# Edits to a minibinder against glutathione S transferase O2

The target was glutathione S transferase O2, isoform A, from the melanogaster group.

Target sequence: MALPQKHFKRGSTKPELPEDGVPRFFSMAFCPFSHRVRLMLAAKHIEHHKIYVDLIEKPEWYKDFSPLGKVPALQLTGVKDQPTLVESLIIAEYLDQQYPQTRLFPTDPLQKALDKILIERFAPVVSAIYPVLTCNPNAPKDAIPNFENALDVFEVELGKRGTPYFAGQHIGIVDYMIWPWFERFPSMKINTEQKYELDTKRFEKLLKWRDLMTQDEVVQKTALDVQLHAEFQKSKTLGNPQYDIAFKGTP

Starting binder sequence: SAEARLRSMSISEQVRFLAALLRELQRRNGGGGDLEAELSAFADSASGDDESIRRSLMNIFRRIRRRMS

Backbone model:
Amino acid sequence: MALPQKHFKRGSTKPELPEDGVPRFFSMAFCPFSHRVRLMLAAKHIEHHKIYVDLIEKPEWYKDFSPLGKVPALQLTGVKDQPTLVESLIIAEYLDQQYPQTRLFPTDPLQKALDKILIERFAPVVSAIYPVLTCNPNAPKDAIPNFENALDVFEVELGKRGTPYFAGQHIGIVDYMIWPWFERFPSMKINTEQKYELDTKRFEKLLKWRDLMTQDEVVQKTALDVQLHAEFQKSKTLGNPQYDIAFKGTP
Amino acid sequence: SAEARLRSMSISEQVRFLAALLRELQRRNGGGGDLEAELSAFADSASGDDESIRRSLMNIFRRIRRRMS
Repeated sequence: MALPQKHFKRGSTKPELPEDGVPRFFSMAFCPFSHRVRLMLAAKHIEHHKIYVDLIEKPEWYKDFSPLGKVPALQLTGVKDQPTLVESLIIAEYLDQQYPQTRLFPTDPLQKALDKILIERFAPVVSAIYPVLTCNPNAPKDAIPNFENALDVFEVELGKRGTPYFAGQHIGIVDYMIWPWFERFPSMKINTEQKYELDTKRFEKLLKWRDLMTQDEVVQKTALDVQLHAEFQKSKTLGNPQYDIAFKGTP
Repeated sequence: SAEARLRSMSISEQVRFLAALLRELQRRNGGGGDLEAELSAFADSASGDDESIRRSLMNIFRRIRRRMS
């Protein structure tokens, strides 16, 4: 049974949550860290209930599931005491270990460690994207160069690996854990005055990789349209984030 | 005081107020893009509980005021 497609707010009544052993996924639709978990759940064909939470006006009842008010959160209702997992990379690793038929981490310990290190090396890109996304004509003059310099690390690494995906010949954990931010990049062309897009020569390998990622069924099933991303970013710039934009055009 | 006024607002009112104040800072000084990025990050990933968010928003407010003085 599907829960409402809306972000629950302060003052809302807690919805009736099924007691059926199916995990409960608490998220915000545009959150890139929640997006990591959506990709894992889709890749592993894991049935789950979806509960969306407004992050600026969190419902009072949400702390009963996530004491620090964080998303993503995955409550394991089929486990004694129904523990809630938090932290996107912790959740991702748990799911990969629990559902090994669709393993996304390398089995070799050194390769696994190197992939986890590479995911951590993405943090500078995560930090650098927000000044570019703000659509502010007075953004720091170094915002785009800083973003590009952070992204160069990944262009170089893909070249060193010499594979279509960071994980090898097939899509894997690194690809899914960095994808949420790449899905958002095209909104920069819509929203920035410069109509910014990635340089096709400088980022040739990443752009080929992006095109492959967009053909992936899991990526497609979890995607939000670029126009929705652009519209959401504009709402944030006005100080009035419109989370339910994510559900425009859905039945 | 200005801080007391901010504290009396809901979190959503605080976010709207700070976004407007950042636009004014940018109009006057051409700065504040880093603070706007911080405000945007709260909307995307909400790091912490309401008390933590309120502390972060107050910190942003104080930094805006220092740059406008």

All structures were computed models, and all binding outcomes were predicted from them rather than measured.

## Step 1: S to A at position 12

In the starting design, the first parent, S12 of binder helix 2 lay against target E57 and hydrogen-bonded to it through both side chain and backbone. Predicted binding was essentially unchanged by alanine, and the parent was kept. A12 still touched E57 without either bond, suggesting that the bonds contributed little.

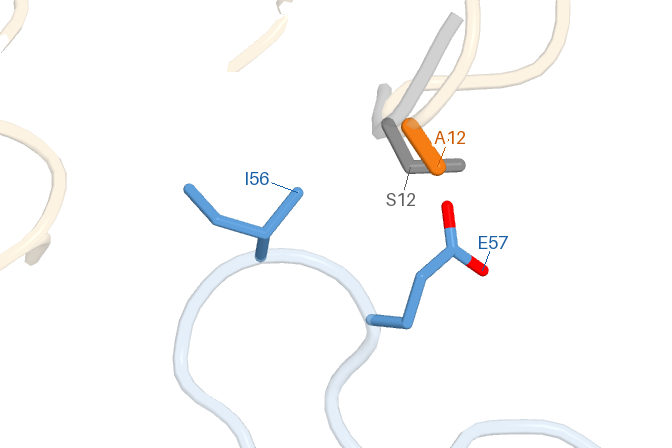
S to A at position 12, with the old side chain gray, the new one orange, and target I56 and E57 blue. These views use one predicted model apiece and draw its polar contacts as dashes; some don't hold up in repeat predictions, and the text doesn't count them.

## Step 2: E to Y at position 36, D to E at position 49

Binder E36, in helix 3, touched target T134 and hydrogen-bonded to N136, while loop residue D49 shared a backbone hydrogen bond with target L68. The calculation strongly disfavored the pair. Y36 and E49 met N136 and L68, respectively, without hydrogen bonds, and binder R23 lost its bond to target T237. These polar losses may have been responsible.

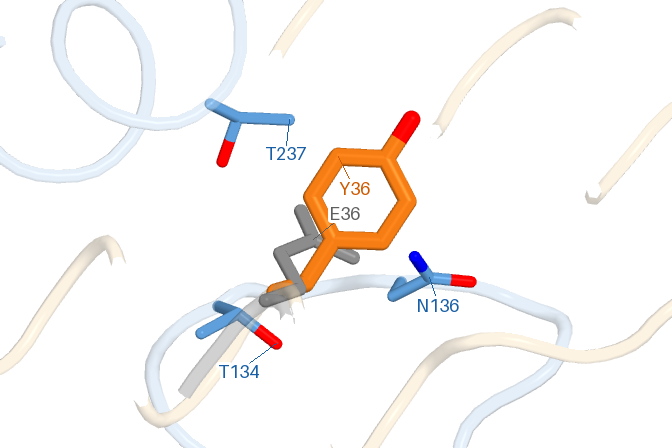
E to Y at position 36, with target T134, N136 and T237.

## Step 3: Q to E at position 26, A to M at position 41

In binder helix 2, Q26 hydrogen-bonded to target N136; in helix 3, A41 rested on target Y130. The variant ranked far worse. It could not be placed reliably on the target, so no contacts explained the result.

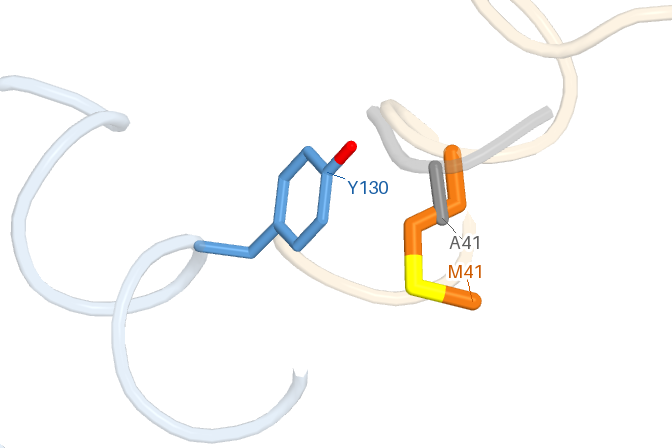
A to M at position 41, overlaid on the parent's pose near target Y130.

## Step 4: Q to S at position 26, D to E at position 50

Binder Q26 bonded to target N136, and D50, in helix 4, formed a salt bridge with target R10. Together the edits were predicted to strengthen binding, and both were carried forward. S26 touched and hydrogen-bonded to target N138, while E50 preserved the bridge. Either serine's fit beside this polar loop or glutamate's longer reach could have helped.

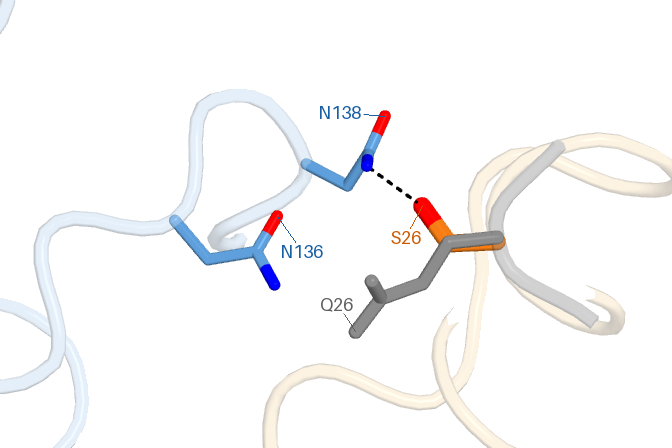
Q to S at position 26, with target N136 and N138.

## Step 5: I to K at position 11, E to I at 36, A to G at 46, I to L at 53

Binder I11 contacted target I56, E36 engaged target T134 and N136, and A46 and I53 both met target K58. Predicted binding was greatly reduced. No dependable complex emerged, though placing a charge against hydrophobic I56 and removing glutamate's hydrogen bond were plausible liabilities.

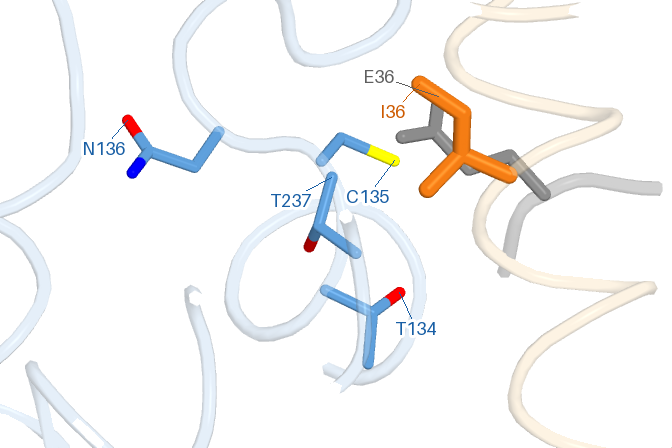
E to I at position 36, with target T134, C135, N136 and T237.

## Step 6: E to R at position 36

The parent's E36 lay against target T134 and N136, hydrogen-bonding to the latter. Arginine was predicted to weaken binding and was not retained. R36 kept only an unbonded contact with N136, suggesting that glutamate's shape and hydrogen-bond-accepting carboxylate suited this site better.

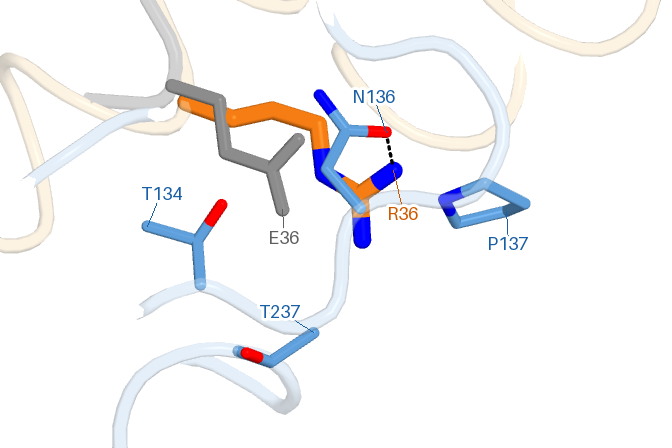
E to R at position 36, with target T134, N136, P137 and T237.

## Step 7: S to G at position 26

Binder S26 touched target N138 and hydrogen-bonded to it. The glycine variant ranked about level with the parent, which stayed in place. G26 bonded to N138 through its backbone, perhaps compensating for the missing hydroxyl.

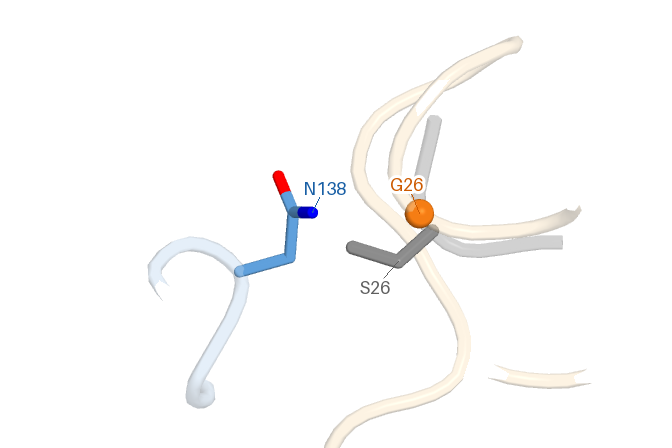
S to G at position 26, beside target N138.

## Step 8: A to I at position 43

A43, in binder helix 3, sat against target K236 and P241, its backbone hydrogen-bonded to Y243. The calculation favored this edit, which entered the parent. I43 preserved those interactions and added packing against target I56 and Y243. The larger hydrophobic side chain probably filled space that alanine had left open.

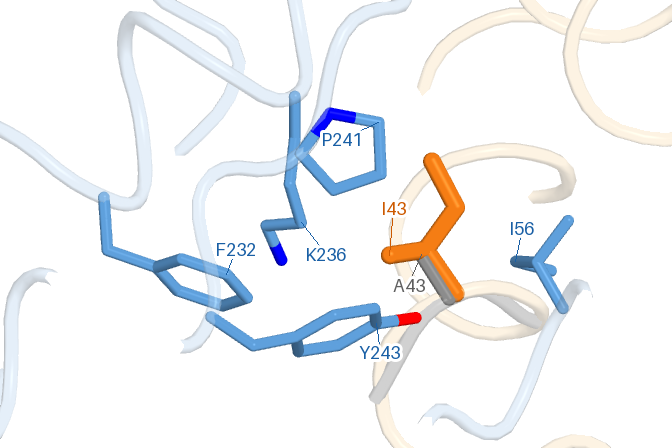
A to I at position 43, among target I56, K236, P241 and Y243.

## Step 9: A to G at position 37, S to R at position 40

Binder A37 rested on target Y130 and P131, and S40 hydrogen-bonded to target K236. Predicted binding fell sharply with these edits. G37 only grazed Y130, although R40 reached widely, adding hydrogen bonds to target T134, Q233 and T237. Lost packing, glycine's low helix propensity or arginine's bulk may have outweighed the new bonds.

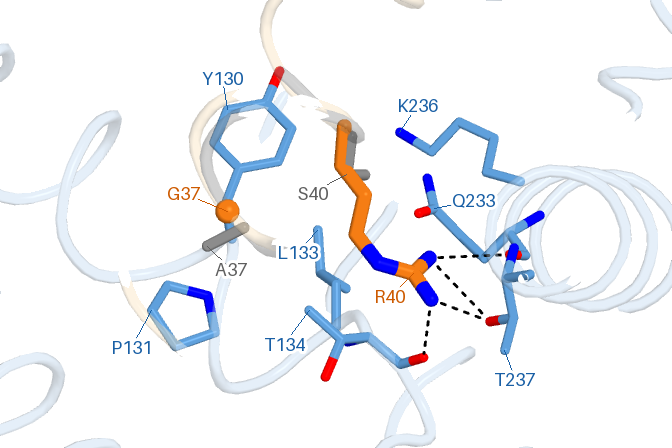
A to G at position 37 and S to R at 40, with target Y130, P131, T134 and K236.

## Step 10: E to N at position 36, A to I at 37, A to F at 41, S to W at 47

Binder E36 bonded to target N136, both alanines touched target Y130, and loop residue S47 skimmed target K58 and L68 through K70. The combination ranked far below the parent. I37, F41 and W47 met target P131, Y130 and K70, respectively, but N36 scarcely reached N136, and binder I43 lost its packing against target Y243. Helix 3 may have seated less well, though no single edit could be blamed.

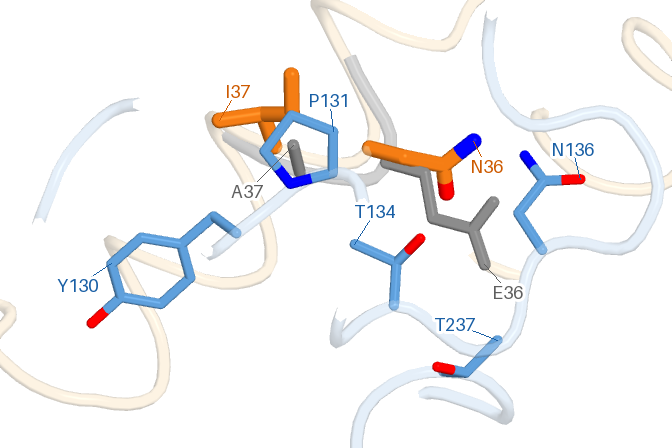
E to N at position 36 and A to I at 37, with target Y130, P131 and N136.

## Step 11: I to V at position 11, A to F at 41, S to D at 47, I to M at 53

Binder I11 and A41 contacted target I56 and Y130, respectively, whereas S47 and I53 only brushed the target loops around K58. Predicted binding was improved, and all four edits were carried forward.

V11 still touched I56, F41 spanned target F33 and Y130, and M53 settled against K58. D47 met target K70, although close to the like-charged E87. Added aromatic and methionine packing plausibly outweighed that repulsion and some lost backbone bonds. F41 had also appeared in step 10, without reaching F33, so phenylalanine alone did not ensure a gain.

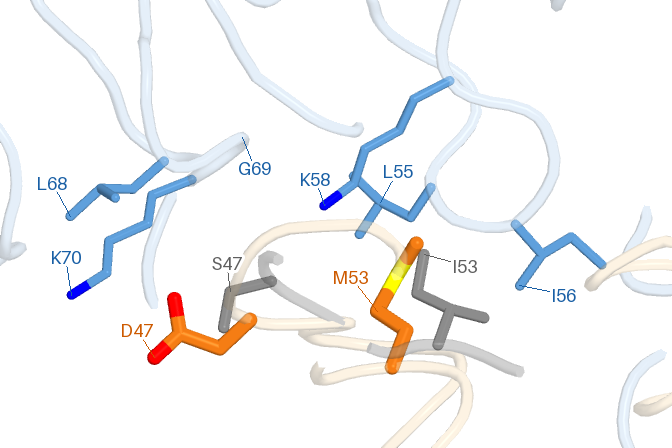
S to D at position 47 and I to M at 53, with target K58, L68 and K70.

## Step 12: D to Y at position 34, A to F at position 37

In binder helix 3, D34 lightly touched target P140, and A37 lay on target Y130 and P131. The pair was disfavored by the calculation. Y34 nevertheless packed against P131 and P140 and hydrogen-bonded to target D142 and N146, while F37 added target S127. These richer contacts did not explain the decline.

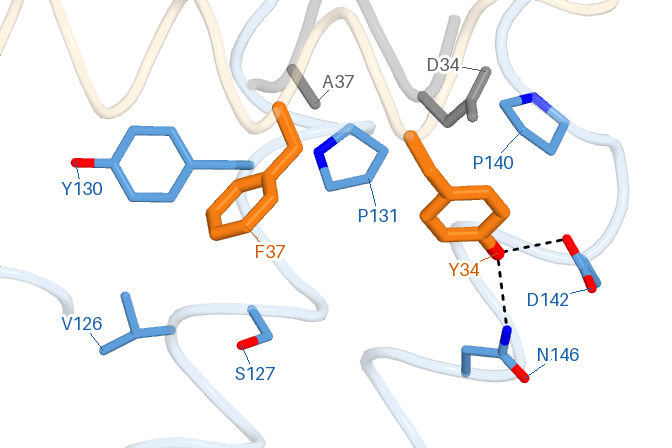
D to Y at position 34 and A to F at 37, with target Y130, P131, P140 and D142.

## Step 13: D to M at position 44, E to Y at position 50

Binder D44 touched target P32, hydrogen-bonded to Y130 and formed a salt bridge with K236; binder E50 paired with target R10. The edits were predicted to weaken binding greatly. The binder's placement became uncertain, possibly because neither neutral replacement could sustain a salt bridge.

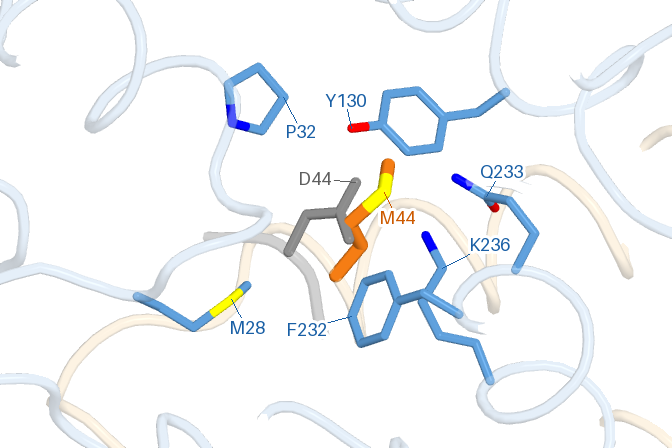
D to M at position 44, overlaid on the parent's pose near target P32, Y130 and K236.

## Step 14: V to Q at position 11, A to L at 46, D to Y at 47, E to Y at 50

Binder V11, A46, D47 and E50 contacted target I56, L55, K70 and R10, respectively. This variant ranked much worse than the parent. It gave no trustworthy arrangement; crowding in the binder's loop and loss of the R10 bridge were possible causes.

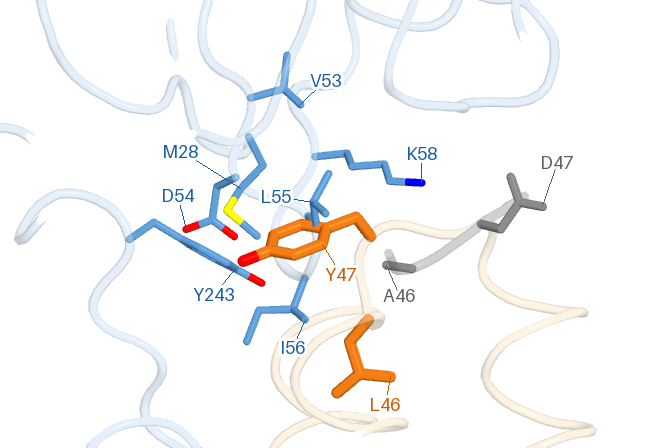
A to L at position 46 and D to Y at 47, overlaid on the parent's pose near target L55, I56 and K58.

## Step 15: F to I at position 41, D to A at 44, S to D at 45, G to L at 48

Binder F41 and S45 touched target F33, D44 linked target Y130 and K236, and the G48 backbone bonded to target K58. The calculation heavily disfavored the set. L48 kept its backbone bond and D45 took over hydrogen bonding to Y130, but I41 and D45 both left F33, and A44 formed no salt bridge. Moving the acid along by one residue apparently could not offset these losses.

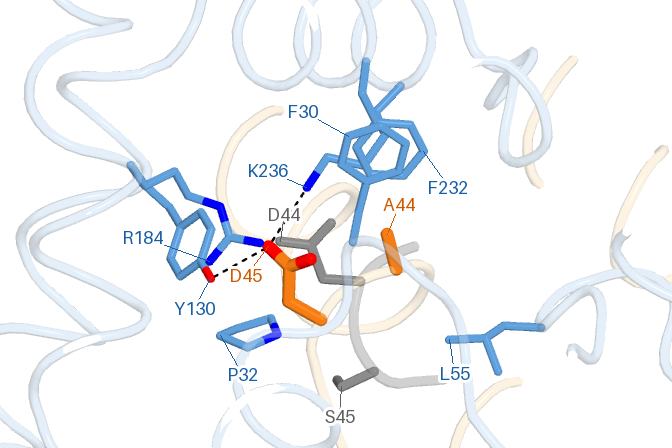
D to A at position 44 and S to D at 45, with target P32, Y130, F232 and K236.

## The combined edits

The best design carried the edits from steps 4, 8 and 11. It ranked far better than the start, and its interface was predicted with confidence.

Final binder sequence: SAEARLRSMSVSEQVRFLAALLRELSRRNGGGGDLEAELSFFIDSADGDEESMRRSLMNIFRRIRRRMS

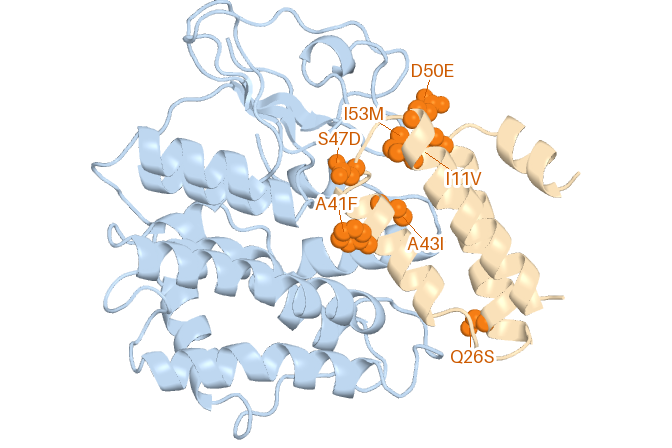
The final complex, with the target pale blue, the binder pale orange and side chains differing from the start as orange spheres.

The predictions favored a binder whose helix 3 combined hydrophobic packing with well-placed acids. Single edits gave the clearest support: isoleucine at position 43, against target K236, P241 and Y243, and glutamate at 36, beside target T134 and N136. Grouped edits suggested phenylalanine at 41 against target F33 and Y130, aspartate at 44 for target K236, and an acid at 50 for target R10. Hydrophobic residues at 11 and 53 and small ones at 37 and 40 also appeared suitable, while positions 12 and 26 tolerated losing their hydroxyls.

The calculations disfavored every variant that replaced binder E36, A37 or D44, or removed the charge at position 50, even when new contacts formed.